# Mutating a nanobody against a β-hydroxyacyl-ACP dehydratase

The starting design is a 122-residue nanobody with no well-defined modelled position on its target, a β-hydroxyacyl-ACP dehydratase from a Planctomycetota bacterium. Every structure and binding effect described here is a computational prediction, not a measurement.

Target: MPRALVDLSSLDLSQDVLPIETVRAHLPHRHEFQMIDGVCHLDLEAGSIVSYKDWDPEPWWARGHIPGRPLMPGVLQCEGAAQTATLLLKLLEGYAPEQFVGLGGLENTRFRGQVTPPCRVHFVSTVGKKSGNRMARYPAQAYCGGKLVMDMELLGVLL

Starting nanobody: EVQLQASGGGFVQPGGSLRLSCAASGAPRYAPTRGWFRQAPGKEREFVSAITGVLIVRHYYADSVKGRFTISRDNSKNTVYLQMNSLRAEDTATYYCAWFIPGGGEPLGAYWGQGTQVTVSS

Co-folded model of the target and the binder:
């Protein structure tokens, strides 16, 4: 089991710390791909972020993934974590809201538990490190019910 | 804690130049955007310029100052500069420096300096 990027039990995750308008300005994703409902922790000195997505009992993916046994697709866990890491990158590097940040890859991805609706999923990312000239690696994790369900490294394109 | 000290304002004729400085005491490591805002009497404070980025440095300018103003920084001195060339009467304002995070219109978590007056008049 990998180490927690942030000790979630030590944080008050009950309050949003960014206006949702700021999140929506930096992350243009909408509708089914709006994977972030809020940001409940942001520490720009330490370089860490915690966001969340709330799923009601019948999210859009449940009828197809998997019929009769709703399970959050692992790739949507990766998408939510990638949006969260992208937001951290944009805030730390001072990107303007309208600027695009590219996804270069997902690496070392492991799924460690099931996510069943209804649930709140927390996405966690910390400051990345430069990899080559225009790339950075951002570790990311997803949690549900206080348990780690996914960990990966996001490879982001620095522009 | 973090204190920002802006300087370099003054009187200048149209077409002239000034260089503003803003030095920080303290080191807000993860407020990576340093910038300038200005406010003329009776008007709302407006964005002028910003410099940001740890891995890749980026420069931003309001349309009204592009090509005339240049922002730069010296991280060893915790200082940001605004070189203002080809000054116009409409650049007359109190100029404020800030360390902040870009948000959809308003800066987030900003540390503000005291203003320095720039007056452009013949």
């Amino acid at each position: 089991m990998p180490r927690a990027l942030v000790d979630l039990s030590s944080l008050d995750l009950s309050q949003d710390v960014l206006p949702i308008e700021t999140v929506r300005a930096h992350l243009p994703h909408r509708h089914e791909f709006q994977m972030i409902d809020g940001v409940c922790h942001l520490d720009l000195e330490a370089g860490s972020i915690v966001s969340y997505k709330d799923w009601d009992p019948e999210p859009w993916w449940a009828r197809g993934h998997i019929p009769g046994r709703p399970l959050m697709p692992g790739v949507l866990q990766c998408e939510g974590a990638a949006q969260t890491a992208t937001l951290l990158l944009k805030l730390l590097e001072g990107y303007a809201p309208e600027q695009f940040v590219g996804l270069g890859g997902l690496e070392n991805t492991r799924f460690r538990g099931q996510v069943t609706p209804p649930c709140r999923v927390h996405f966690v990312s910390t400051v990345g490190k430069k990899s080559g000239n225009r790339m950075a690696r951002y570790p990311a994790q997803a949690y549900c019910g206080g348990k780690l369900v996914m960990d990966m490294e996001l490879l982001g394109v620095l522009l | 804690e973090v204190q920002l000290q802006a300087s370099g304002g003054g009187f200048v004729q149209p077409g002239g130049s000034l260089r503003l400085s803003c030095a920080a005491s303290g080191a807000p490591r993860y407020a990576p955007t340093r910038g300038w805002f200005r406010q003329a009497p009776g008007k709302e404070r407006e964005f002028v310029s910003a410099i940001t980025g740890v891995l890749i440095v980026r420069h931003y300018y309001a349309d009204s100052v592009k090509g005339r103003f240049t922002i730069s920084r010296d991280n060893s001195k915790n200082t940001v500069y605004l070189q203002m060339n080809s000054l116009r009467a409409e650049d007359t304002a109190t100029y404020y420096c800030a360390w902040f995070i870009p948000g959809g219109g308003e800066p987030l978590g900003a540390y503000w300096g005291q203003g320095t007056q720039v007056t452009v008049s013949s």

Numbering runs sequentially along each chain, without an antibody scheme. Mutations are always in the binder, and each trial builds on the reference, the best design so far.

## 1. L108H

With L108H, the binder likely ranks alongside the reference. Neither leucine nor the more polar histidine at this CDR3 position yields a reliable pose, so there are no contacts to compare. The starting design stays.

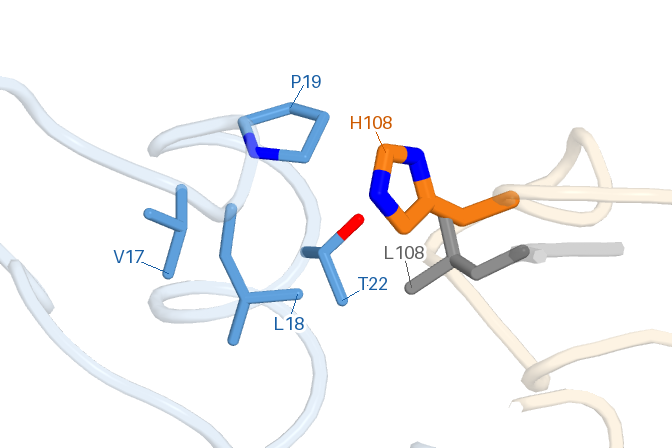
L108H near target L18, P19 and T22, with the old side chain gray, the new one orange and target residues blue. Only one of the repeated predictions is pictured each time, with dashes for its possible hydrogen bonds; the text counts only contacts that most of the models share.

## 2. V54R

V54R is a large predicted improvement on the reference. A defined pose appears, in which R54 of CDR2 packs against target E93 and makes both a salt bridge and a backbone hydrogen bond to it. The charge pairing may help settle this particular design, although the backbone bond need not depend on arginine. V54R is carried forward.

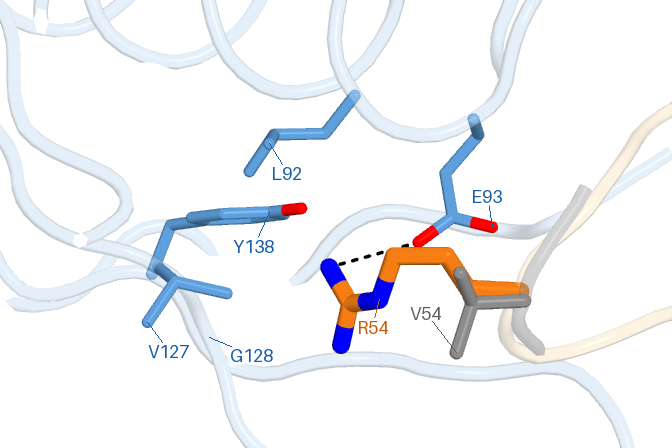
V54R beside target L92, E93 and Y138.

## 3. P32R

For P32R, predicted binding is greatly diminished. The CDR1 proline rests on target L92 and G94, whereas arginine reaches to L44 and forms a salt bridge with E45. Binder Y30 also loses its hydrogen bond to the target L92 backbone. The new ion pair apparently cannot replace the close fit of a small, rigid residue.

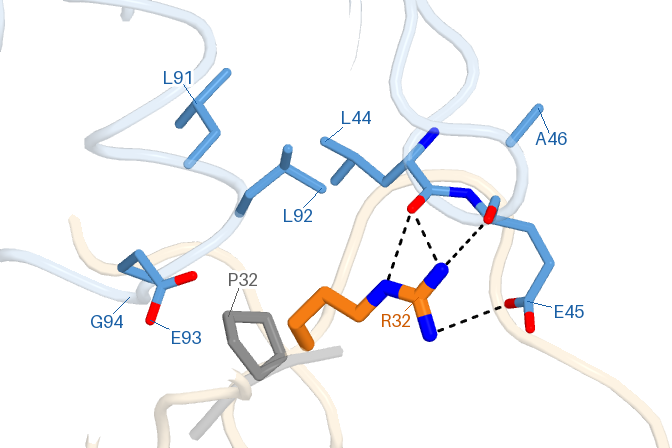
P32R with target L44, E45, L92 and G94.

## 4. R29Y/Y30S/P32N

With R29Y/Y30S/P32N, the binder likely ranks far below the reference. No dependable pose remains. In the reference, R29 only grazes target E45, but Y30 packs on L44, E45 and L92, and P32 on L92 and G94. Serine and asparagine probably supply too little nonpolar surface, though these three CDR1 mutations cannot be judged separately.

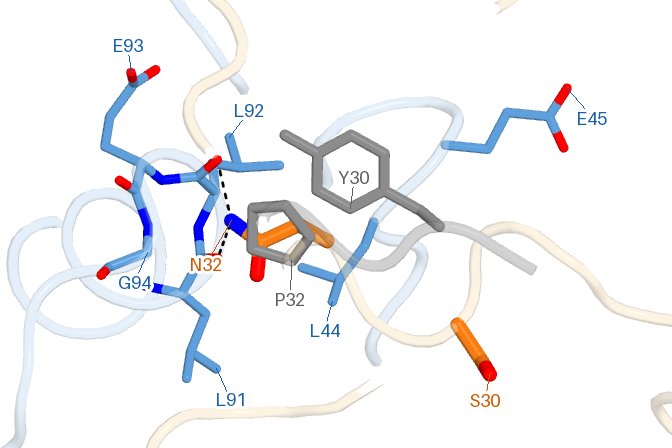
Y30S and P32N with target L44, E45, L92 and G94.

## 5. R58M

R58M is a predicted improvement on the reference. This CDR2 position gives up a hydrogen bond to the target E93 backbone but keeps its packing on Y95. Binder Y60 now packs on Y95 too, and binder P102 on target P97. A flexible, uncharged side chain seems to suit the aromatic ring and let neighbours close in. R58M is kept.

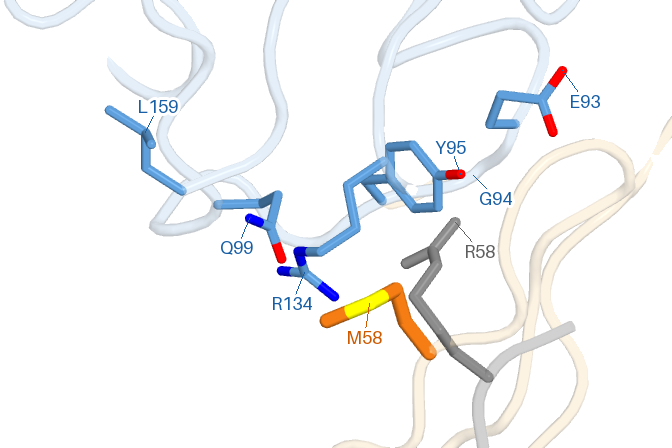
R58M near target E93 and Y95.

## 6. T52G

For T52G, predicted binding is about the same. The CDR2 threonine hydrogen-bonds to the target E93 backbone and packs on G94 and Y95, while glycine only brushes them. New packing of binder Y60 on target Q99, and of binder L108 on target T22, may compensate. The reference keeps T52.

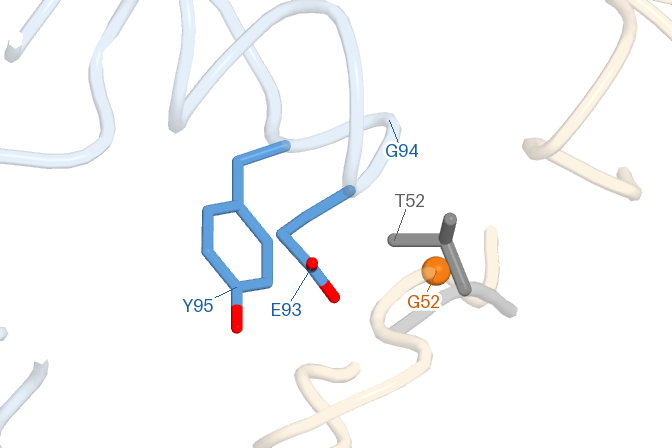
T52G against target E93, G94 and Y95.

## 7. R54V/I101L/G109Y

With R54V/I101L/G109Y, the binder likely ranks above the reference. Back at valine, position 54 loses its salt bridge and packing with target E93 but retains the backbone bond, so the charge is dispensable here. In CDR3, L101 packs on target L91, which isoleucine only skimmed, and Y109 lightly touches L44, where glycine had no steady partner.

Binder T52 and I56 gain hydrogen bonds to target G94 and E93 respectively, and binder L108 packs on L18. Contacts from binder L55, P102 and G103 to target K130, P97 and T22 are lost. Better nonpolar fit may explain the gain, but no single mutation can take the credit. All three are carried forward.

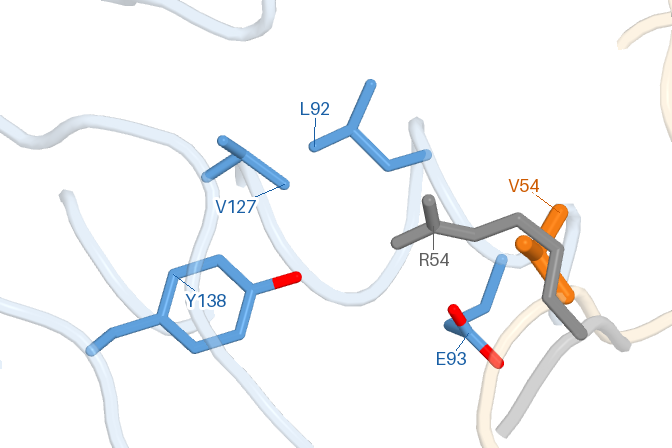
R54V beside target L92, E93 and Y138.

## 8. Y30E

Y30E is a large predicted regression from the reference. The tyrosine lies on target L44 and L92 and hydrogen-bonds to the L92 backbone, and with glutamate the pose becomes uncertain. A carboxylate is presumably a poor partner for two leucines, especially near the target's acidic E45.

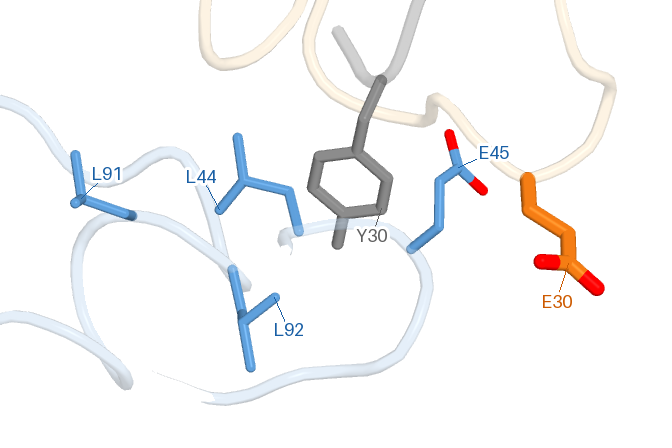
Y30E, overlaid on the earlier design's pose, with target L44, E45 and L92.

## 9. M58R

For M58R, predicted binding is sharply diminished. Methionine by now packs on both Y95 and L158 of the target. Arginine keeps Y95 and regains its bond to the E93 backbone, but loses L158, and the pose shifts. In CDR1, Y30 lets go of target L92 and P32 of E93. As in trial 5, nonpolar packing seems worth more here than the hydrogen bond.

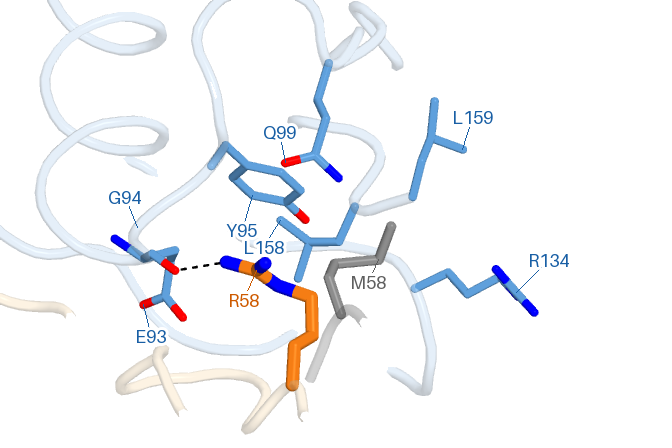
M58R with target E93, Y95 and L158.

## 10. L55F/M58T/P102L

With L55F/M58T/P102L, the binder likely ranks far below the reference. In CDR2, F55 keeps leucine's contacts with target E93 and K129 and spreads onto V127, K130, A136, Y138 and L158. However, T58 has no steady contact, and L102 in CDR3 weakens proline's hold on target H26, G94 and Y95.

Binder Y30 also loses target L44 and L92. New contacts from binder V54, Y60 and Y109 apparently do not make up for this, and the effect of F55 alone remains unknown.

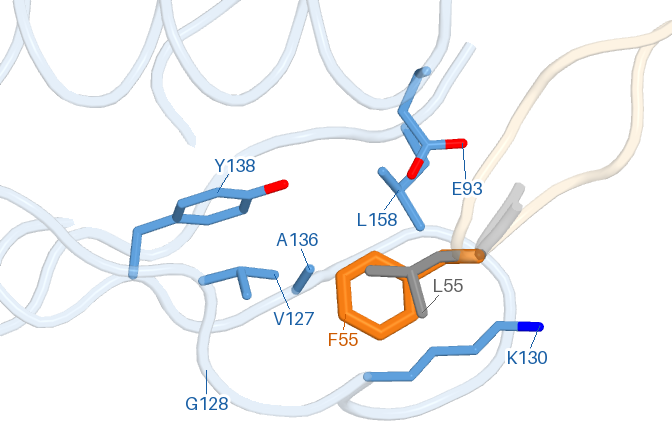
L55F among target E93, V127, K130, Y138 and L158.

## 11. T52G

T52G, on the present reference, brings no clear predicted change. Threonine's hydrogen bonds to the target E93 and G94 backbone and its packing on G94 and Y95 give way to glancing contacts. Nothing is gained elsewhere this time, so the contacts do not explain the tolerance. T52 stays.

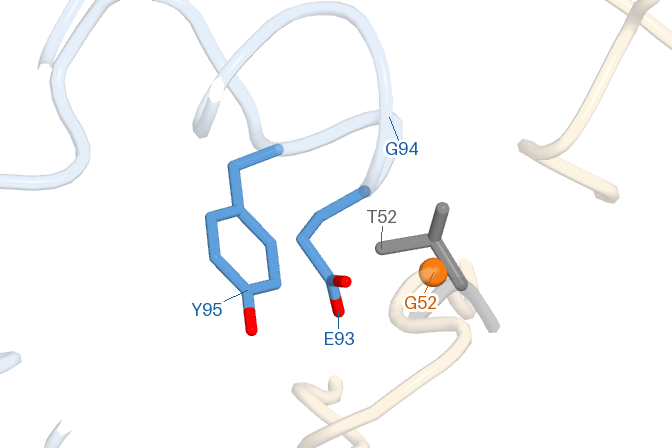
T52G with target E93, G94 and Y95.

## 12. Y30N/R34K/M58R

For Y30N/R34K/M58R, predicted binding is greatly diminished. The model no longer places the binder reliably. R34 in CDR1 has no steady contact to lose, but Y30 covers target L44 and L92, and M58 covers Y95 and L158. M58R is costly by itself, and a small polar residue at 30 probably adds to the damage.

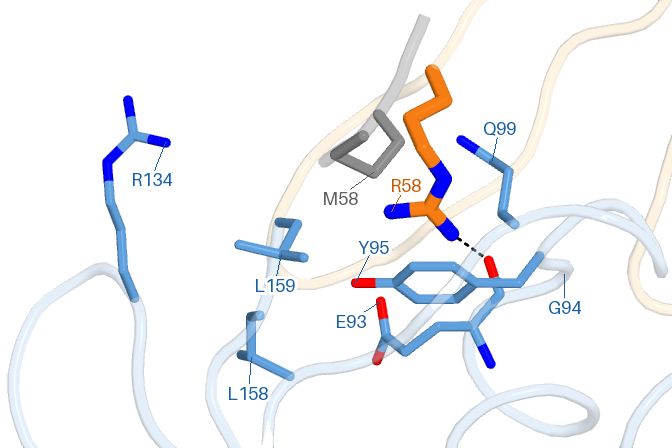
M58R near target Y95 and L158.

## 13. P102V

With P102V, the binder likely ranks far below the reference. Proline packs on target G94 and Y95 and makes a backbone hydrogen bond to H26, whereas valine packs only on P97. Binder L108 also loses target L18 and T22, suggesting that the proline ring shapes CDR3 in a way that hydrophobicity alone cannot.

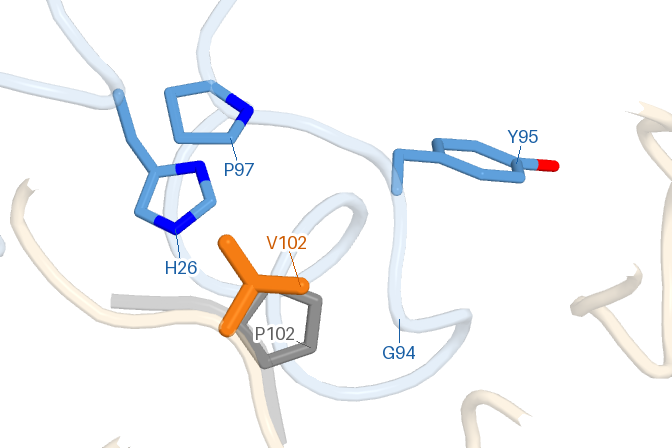
P102V with target H26, G94, Y95 and P97.

## 14. T33H

T33H is a large predicted step down from the reference. The CDR1 threonine hydrogen-bonds to the target G94 backbone, and histidine leaves no convincing pose. Its ring may be too bulky for so close an approach.

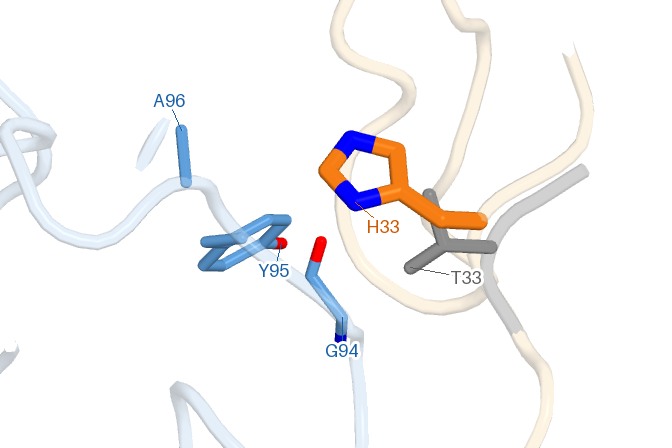
T33H next to target G94, Y95 and A96.

## 15. L101S

For L101S, predicted binding is strongly diminished. Leucine packs on target L91, while serine makes no lasting contact, and neighbouring binder P102 loses target Y95. The leucine pairing probably helps hold this part of CDR3 in place.

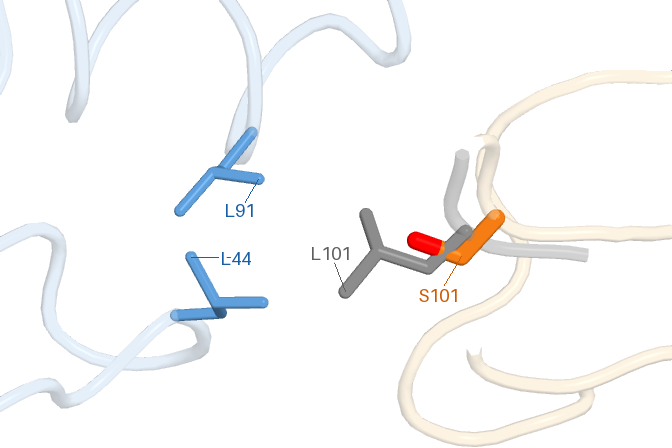
L101S near target L44 and L91.

## What the target wants from a binder

The best design is that of trial 7. It differs from the start by R58M/I101L/G109Y and is predicted to bind far better, with a confidently modelled interface.

Final nanobody: EVQLQASGGGFVQPGGSLRLSCAASGAPRYAPTRGWFRQAPGKEREFVSAITGVLIVMHYYADSVKGRFTISRDNSKNTVYLQMNSLRAEDTATYYCAWFLPGGGEPLYAYWGQGTQVTVSS

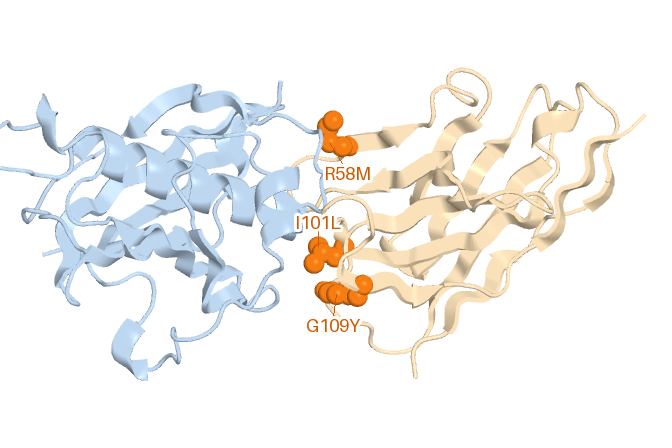
The final complex, target pale blue and binder pale orange, with side chains that differ from the start as orange spheres.

The predictions favor a binder that grips the target's L91–A96 stretch with backbone hydrogen bonds and surrounds it with nonpolar packing. In CDR1, that means tyrosine at 30 on target L44 and L92, compact proline at 32, and small, polar threonine at 33 against G94.

In CDR2, residues 53–56 hold target E93 through their main chain, so the final design needs no charge at 54, and T52 can shrink to glycine. Position 58 favors methionine against target Y95 and L158, with framework Y60 alongside. In CDR3, the predictions favor leucine at 101 on target L91 and proline at 102, while L108 covers target L18, P19 and T22.

They disfavor charged or small polar replacements at 30, 32, 58 and 101, bulk at 33, and losing the proline at 102. An extra salt bridge or hydrogen bond is a poor predicted trade when it disturbs this packing.